Side-chain replacements in a minibinder against a plasmid stabilization protein

The target was a plasmid stabilization protein from Burkholderiales.

Target sequence: MSFSLEFKPRAEAEIADAFEWYEQPTIRQGEAFLAELERVERFIRLNPQLYPEVDPAIHRANLRRFPYSLFYVVDGKAISVLSCLHQHRDPVARPGASDA

Starting binder sequence: MTKRDRKILDNFIAEFSAESTRLSKARNYRKLVKFLADLIARMEAAGIKGRPAQEFLQDLKELLEFVKWLLAMDEAEYAATGKKPNQ

Modelled complex:
């Protein structure tokens, strides 16, 4: 099964912000954060249904080592990561299907 | 890889896709762990050769360890809140 996966601009900006936070000299965890995202991306491609839906059609993939979640949708063979949010953010603020 | 080995691999992939999707939609990570472990063992016993088979097997092994972590997280959340995950 071959799925394409892309990160939408909102998700890319949120990931960049999180990376800069973790890359600070006193933390130095930016590369580890990106490695965890890459692992989650691989698992989403293997089984897009692995992570539970939090709204109709929107899945939430929690990162293991960081308090962040990826929100993604599956449309046929296309996977779109809509956002990457800190886990304590209000779920109402996360993207809806129209943001895809 | 041989035509027979490709056929056998395709059957494993189809089984994985169907069963992993079903168990994930049910959020039954405990059964998914058992299924992945059994699938890995059956693939190893089948002895099929070739890079696609080895790559898929490696992906399954990594996925198995990650799903064990997902299960532990669900169980810890239940222990802390008294509420089962959605499903």
């Amino acid at each position: 099964m071959s799925f394409s996966l892309e990160f939408k601009p909102r998700a890319e900006a949120e990931i960049a912000d999180a990376f800069e936070w973790y890359e600070q000299p006193t933390i130095r965890q930016g590369e580890a954060f990106l490695a965890e995202l890459e692992r989650v991306e691989r698992f989403i491609r293997l089984n897009p249904q692995l992570y539970p839906e939090v709204d109709p059609a929107i899945h939430r993939a929690n990162l293991r080592r960081f308090p962040y979640s990826l929100f993604y949708v599956v449309d046929g063979k296309a996977i779109s990561v809509l956002s990457c949010l800190h886990q304590h953010r209000d779920p109402v603020a996360r993207p809806g299907a129209s943001d895809a | 890889m041989t035509k027979r080995d490709r056929k056998i691999l395709d059957n494993f992939i189809a089984e994985f896709s169907a069963e992993s999707t079903r168990l994930s939609k049910a959020r039954n990570y405990r059964k998914l762990v058992k299924f992945l472990a059994d699938l890995i063992a059956r693939m190893e016993a089948a002895g099929i050769k070739g890079r696609p088979a080895q790559e898929f097997l490696q992906d399954l092994k990594e996925l198995l360890e990650f799903v064990k972590w997902l299960l532990a997280m669900d169980e810890a959340e239940y222990a802390a809140t008294g509420k089962k995950p959605n499903q």

All structures and binding outcomes here were computed predictions, and none was checked by experiment.

The first mutant combined E62D and L63A and was predicted to be a looser partner than its parent, the starting design. In the binder's third helix, Glu62 had formed a salt bridge with target Arg42, and both it and Leu63 had rested against target Phe43. The mutant could not be placed reliably. Shorter side chains may have fallen out of reach, but neither replacement could be blamed alone.

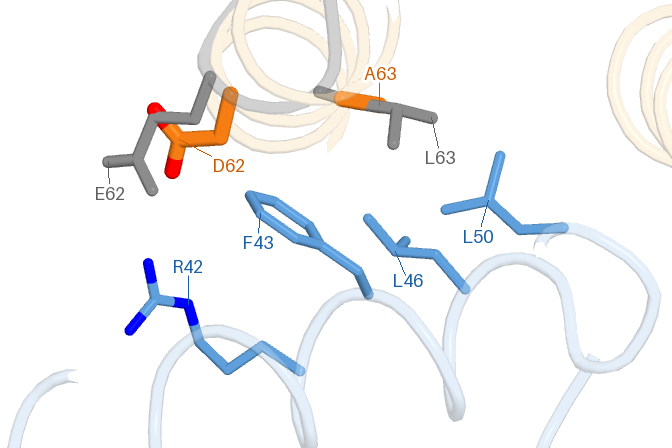
E62D and L63A are laid onto the parent's pose near target Arg42 and Phe43, with old side chains gray, new ones orange and target residues blue. These views use one predicted model apiece and draw its polar contacts as dashes; some don't hold up in repeat predictions, and the text doesn't count them.

The S20L mutant underperformed the parent in predicted binding. Ser20, in the binder's first helix, had made a backbone hydrogen bond to target Asn47. No dependable pose emerged with leucine, whose bulk may have obstructed that close approach.

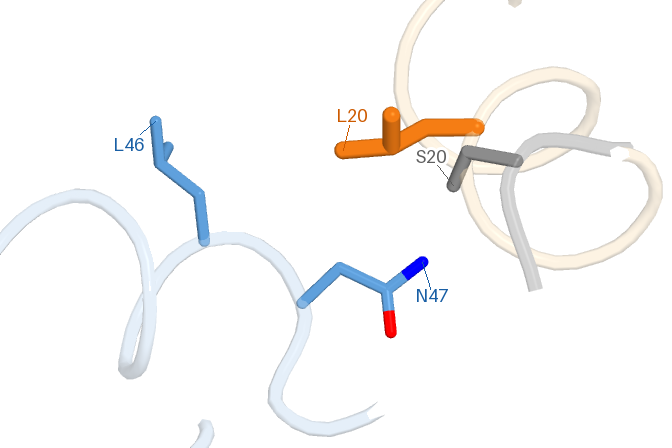
S20L is shown beside target Leu46 and Asn47.

The S24D mutant was expected to bind far more weakly than the parent. Binder Ser24 had hydrogen-bonded to target Asn47 while touching Gln49 and Leu50. The new pose was uncertain, but burying a charge beside a leucine would plausibly be costly.

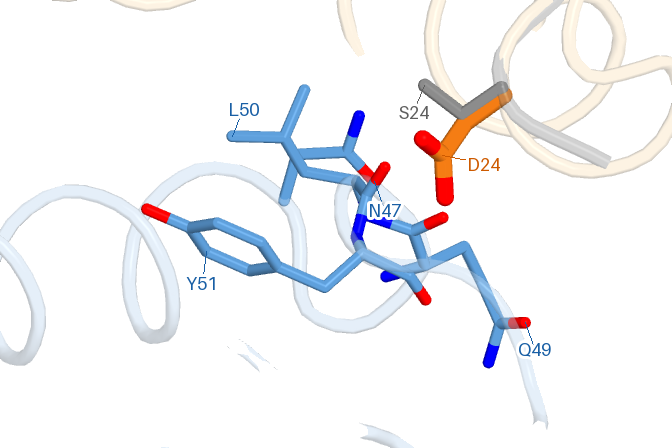
S24D is laid onto the parent's pose near target Asn47, Gln49 and Leu50.

Once L63F was made, the modelled interaction was undermined. The ring kept contact with target Phe43 and reached Leu50, but binder Tyr29 lost its hydrogen bond to the Leu50 backbone. Binder Ser24 and Arg27 also lost touch with target Gln49 and Pro52, respectively, suggesting that the ring pried the neighbouring interface apart.

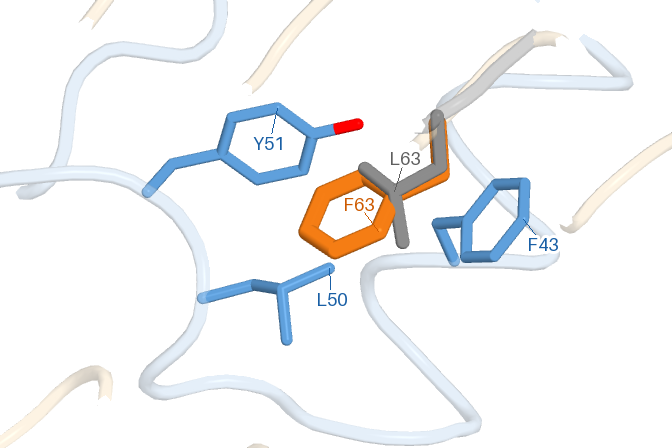
L63F is shown near target Phe43 and Leu50, with the parent laid onto the new pose.

The L70F replacement enhanced predicted affinity, and this mutant became the parent. In the third helix, Leu70 had leaned on target Leu50, whereas Phe70 only grazed target Pro52. Binder Phe66 now met Leu50 instead, so the benefit may have been indirect.

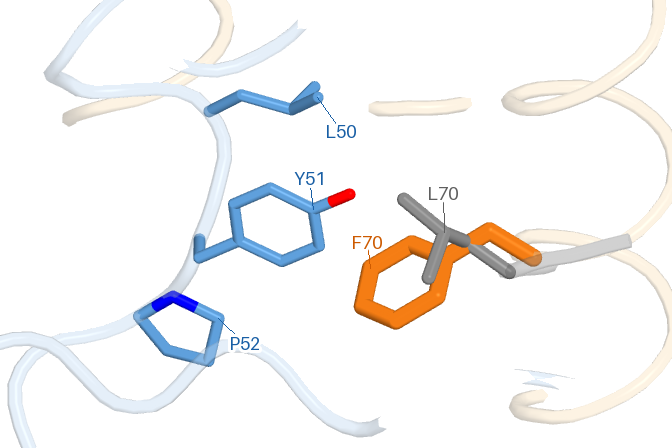
L70F is shown with target Leu50, Tyr51 and Pro52.

Following D59E, the complex showed impaired binding in the prediction. Both side chains lay against target Leu46 and carried the same charge, so the contacts did not explain the loss.

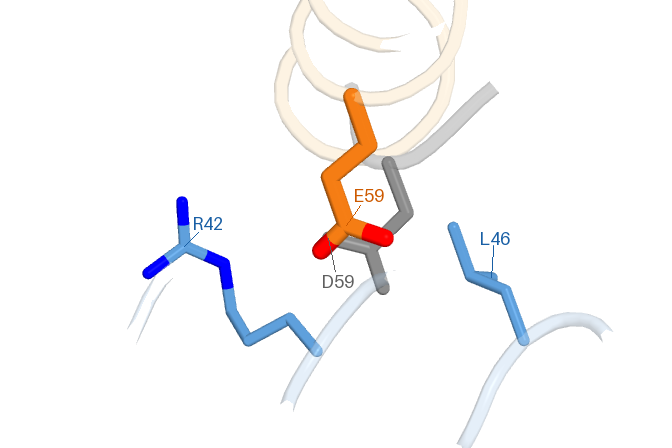
D59E is shown beside target Arg42 and Leu46.

With S24F engineered in, the binder was predicted to be a far looser partner. Phenylalanine lacked the hydroxyl that serine could offer target Asn47 and needed much more room beside Gln49. Either could have mattered, but there was no trustworthy pose to inspect.

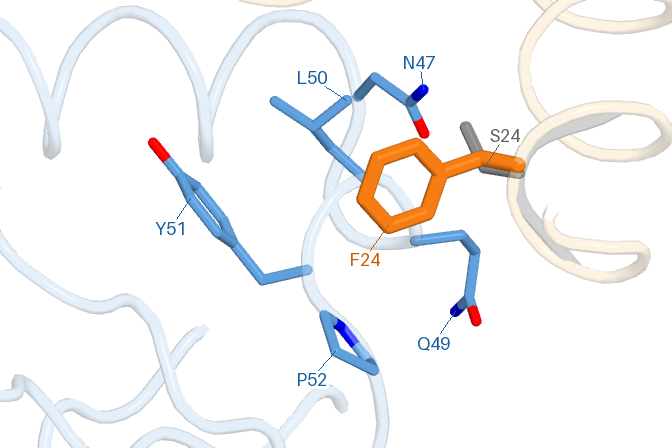
S24F is laid onto the parent's pose near target Asn47, Gln49 and Leu50.

The F66E mutant outperformed the parent in computed binding and was carried forward. Phe66, in the binder's third helix, had contacted target Phe43, Leu50 and Tyr51. Glutamate still touched Phe43, but it also hydrogen-bonded to Tyr51 and formed salt bridges with target Arg39 and Arg64. It apparently suited this mixed surface by offering carbon atoms to the ring and a negative tip to the arginines.

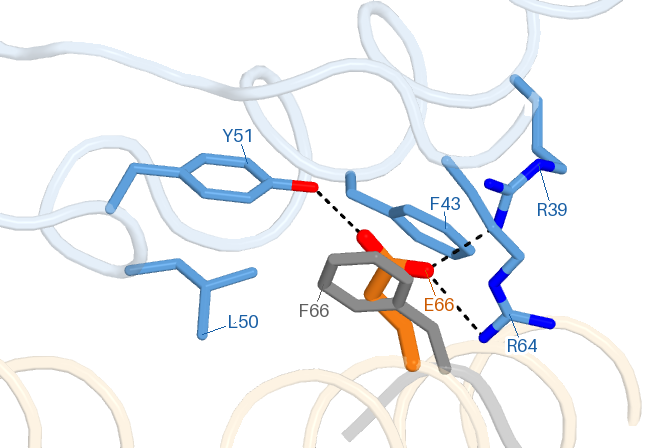
F66E is shown among target Arg39, Phe43, Tyr51 and Arg64.

The E66M mutant was expected to bind much more weakly than its new parent. Methionine lay against target Phe43 and Tyr51, and binder Leu63 gained contact with target Leu50, but the salt bridges and hydrogen bond vanished. Nonpolar packing seemed a poor substitute for them.

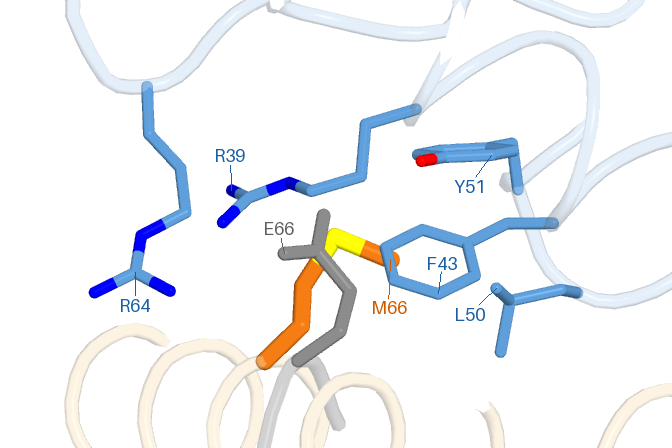
E66M is shown among target Arg39, Phe43, Tyr51 and Arg64.

Once S20V and S24L were made together, the predicted interaction was severely undermined. Val20 touched target Asn47, and Leu24 touched Gln49 and Leu50, but neither kept its hydrogen bond to Asn47. Binder Tyr29 also lost its bond to the target backbone. New contacts, including a hydrogen bond from binder Thr21 to Asn47, evidently did not compensate. The two replacements' effects could not be separated.

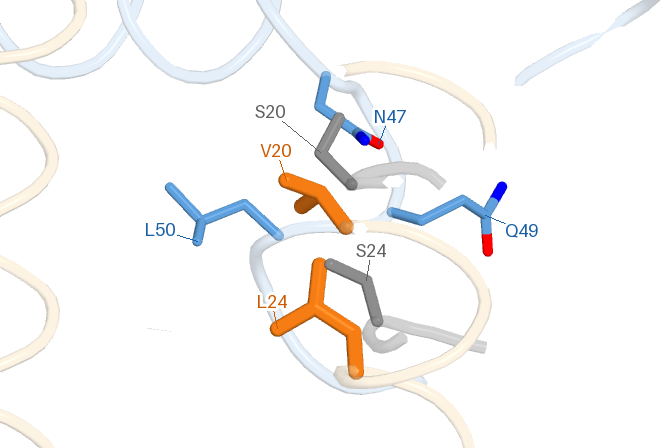
S20V and S24L are shown with target Asn47, Gln49 and Leu50.

The S20G replacement reduced predicted affinity. The backbone hydrogen bond to target Asn47 survived, but the binder shifted. Its first helix gained contacts with target Phe43 and Leu46, while Thr21, Tyr29 and Asp59 lost theirs with target Gln49, Leu50 and Leu46, respectively. Glycine's flexibility may have let the helix settle less favorably.

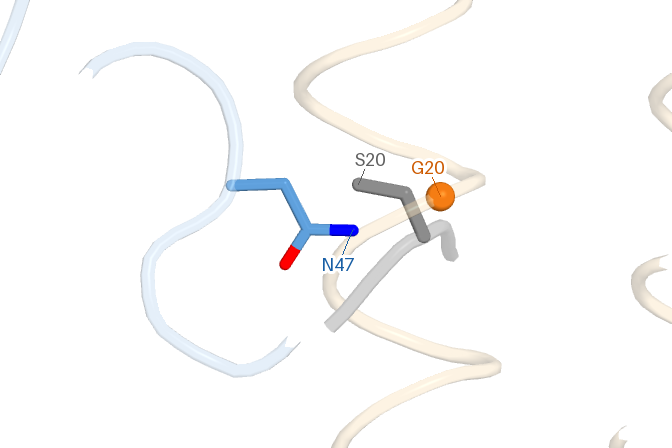
S20G is shown beside target Asn47.

Following V67S, the modelled complex showed impaired binding. Val67, in the binder's third helix, had only brushed target Leu50, and serine made no lasting contact. The binder shifted, with the same gains and losses elsewhere as for S20G, so valine may have helped by supporting the binder's own helix packing.

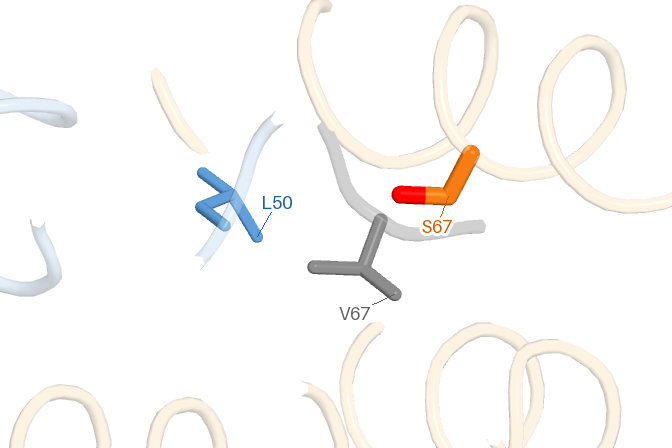
V67S is shown beside target Leu50.

With N86Y introduced, the binder was predicted to be about as tight a partner as before, and the parent was retained. Asn86, in a loop near the binder's end, had made no persistent contact. Tyrosine reached target Pro52 and hydrogen-bonded to target Asn62, showing that added contacts need not bring a net gain.

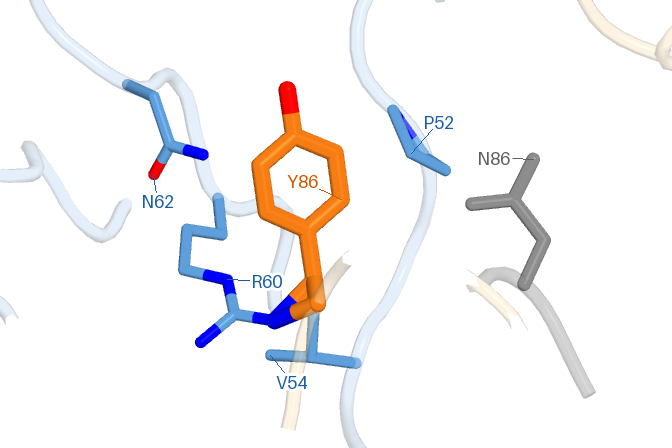
N86Y is shown near target Pro52 and Asn62, with the parent laid onto the new pose.

The S24T mutant underperformed the parent in predicted binding. Threonine kept the hydrogen bond to target Asn47 and the contact with Gln49, and added Leu50, while binder Thr21 lost touch with Gln49. These changes gave no clear cause, although even an extra methyl group may have crowded the site.

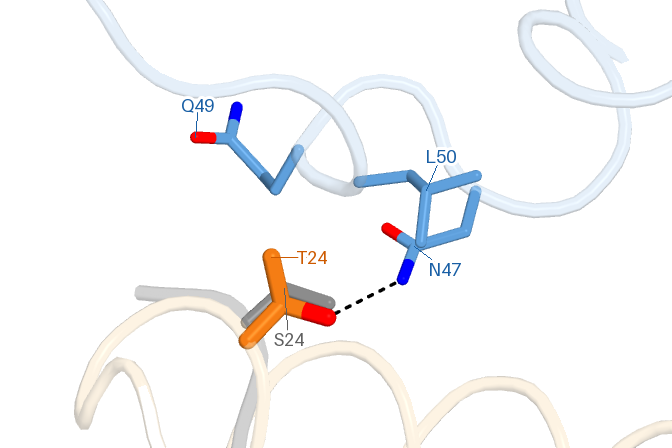
S24T is shown with target Asn47, Gln49 and Leu50.

The mutant carrying L63W and N86Y was expected to bind far more weakly than the parent, and its placement was unreliable. Since N86Y alone had been roughly neutral, the likelier cause was tryptophan, perhaps too large for leucine's place against target Phe43.

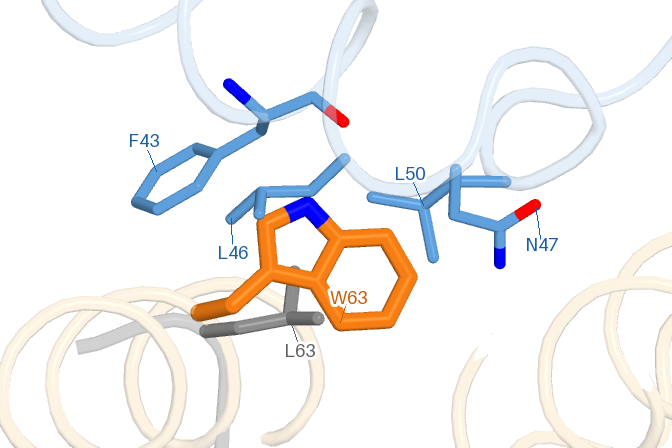
L63W is laid onto the parent's pose near target Phe43, Leu46 and Leu50.

Once R27S and L63F were made, the computed interaction was weakened. Serine gave up the faint contacts of the binder's loop residue Arg27 with target Pro52 and Glu53. Phe63 reached beyond target Phe43 to Leu46, Asn47 and Leu50, and the pose moved. This echoed the earlier L63F result, though R27S may have contributed.

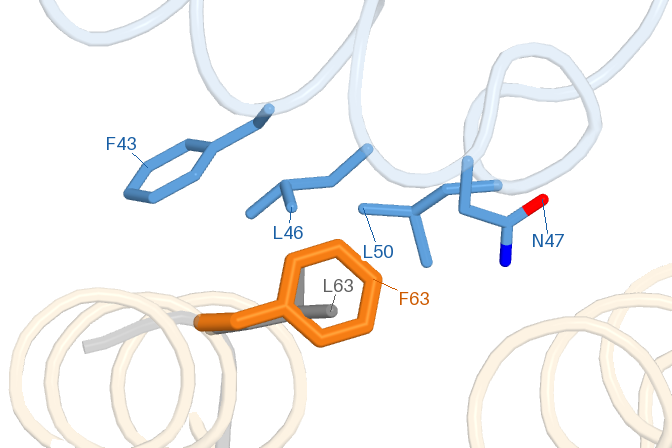
L63F is shown among target Phe43, Leu46, Asn47 and Leu50.

The paired replacements F16I and F70V greatly reduced predicted affinity. In the binder's first helix, Phe16 had rested on target Leu46, whereas Ile16 found no steady partner. Val70 touched target Tyr51 instead of Pro52. Losing the Leu46 contact was a plausible cost, but neither change was tested alone.

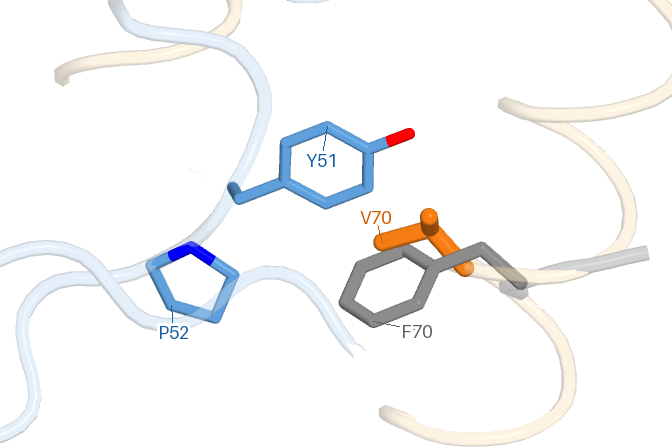
F70V is shown with target Tyr51 and Pro52.

Following D10E and F70L, the complex showed greatly improved binding in the prediction, and both were kept. Binder position 10 had no stable target contact before or after. The restored Leu70 lay against target Leu50 and Tyr51 instead of Pro52, while binder Glu66 and Trp69 gained packing against target Tyr51 and Asn62, respectively. Leucine may have fitted better once position 66 held glutamate, but an indirect effect of D10E could not be excluded.

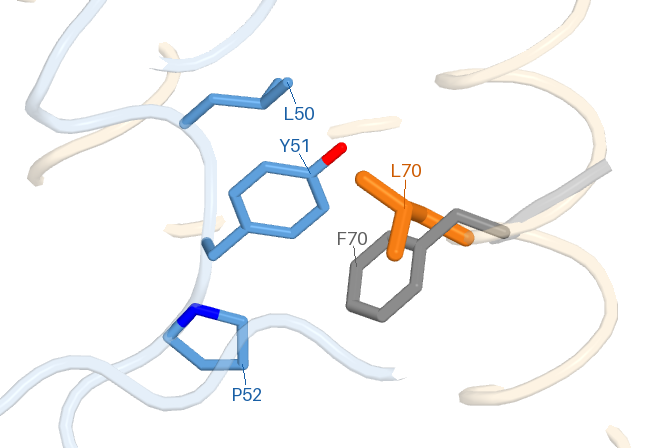
F70L is shown with target Leu50, Tyr51 and Pro52.

This last mutant was the best overall. It differed from the start only by D10E and F66E, had a confidently modelled interface, and was predicted to bind far better.

Final binder sequence: MTKRDRKILENFIAEFSAESTRLSKARNYRKLVKFLADLIARMEAAGIKGRPAQEFLQDLKELLEEVKWLLAMDEAEYAATGKKPNQ

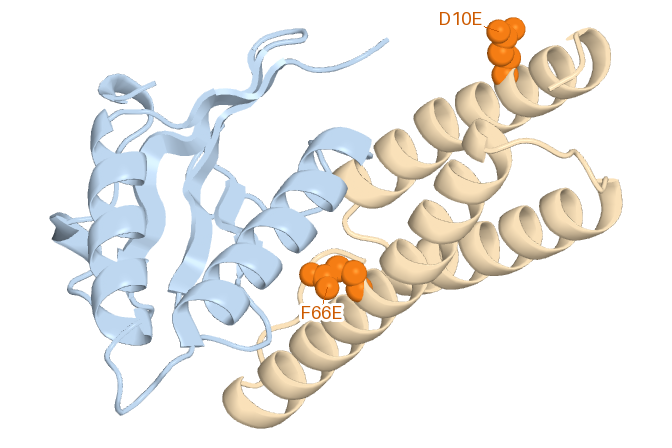
The final complex is shown with the target pale blue, the binder pale orange and the side chains changed by D10E and F66E as orange spheres.

For this target, the predictions favored nonpolar packing bordered by well-placed polar groups. Binder Phe16, Leu63 and Leu70 covered target Phe43, Leu46, Leu50 and Tyr51, with Trp69 against target Asn62 and Arg64. Leucine was preferred to aromatic rings at 63, while the choice at 70 seemed to depend on the rest of the binder. Glutamate at 66 met target Arg39, Arg64 and Tyr51 and surpassed both hydrophobic alternatives, and binder Glu62 paired with target Arg42.

The predictions also favored serines at binder positions 20 and 24, hydrogen-bonded to target Asn47, and a pose that kept binder Tyr29 bonded to the backbone of target Leu50. They argued against added bulk at 20, 24 or 63, aspartate at 24, glycine at 20, a longer acid at 59 and serine in place of Val67, even where such changes created new contacts.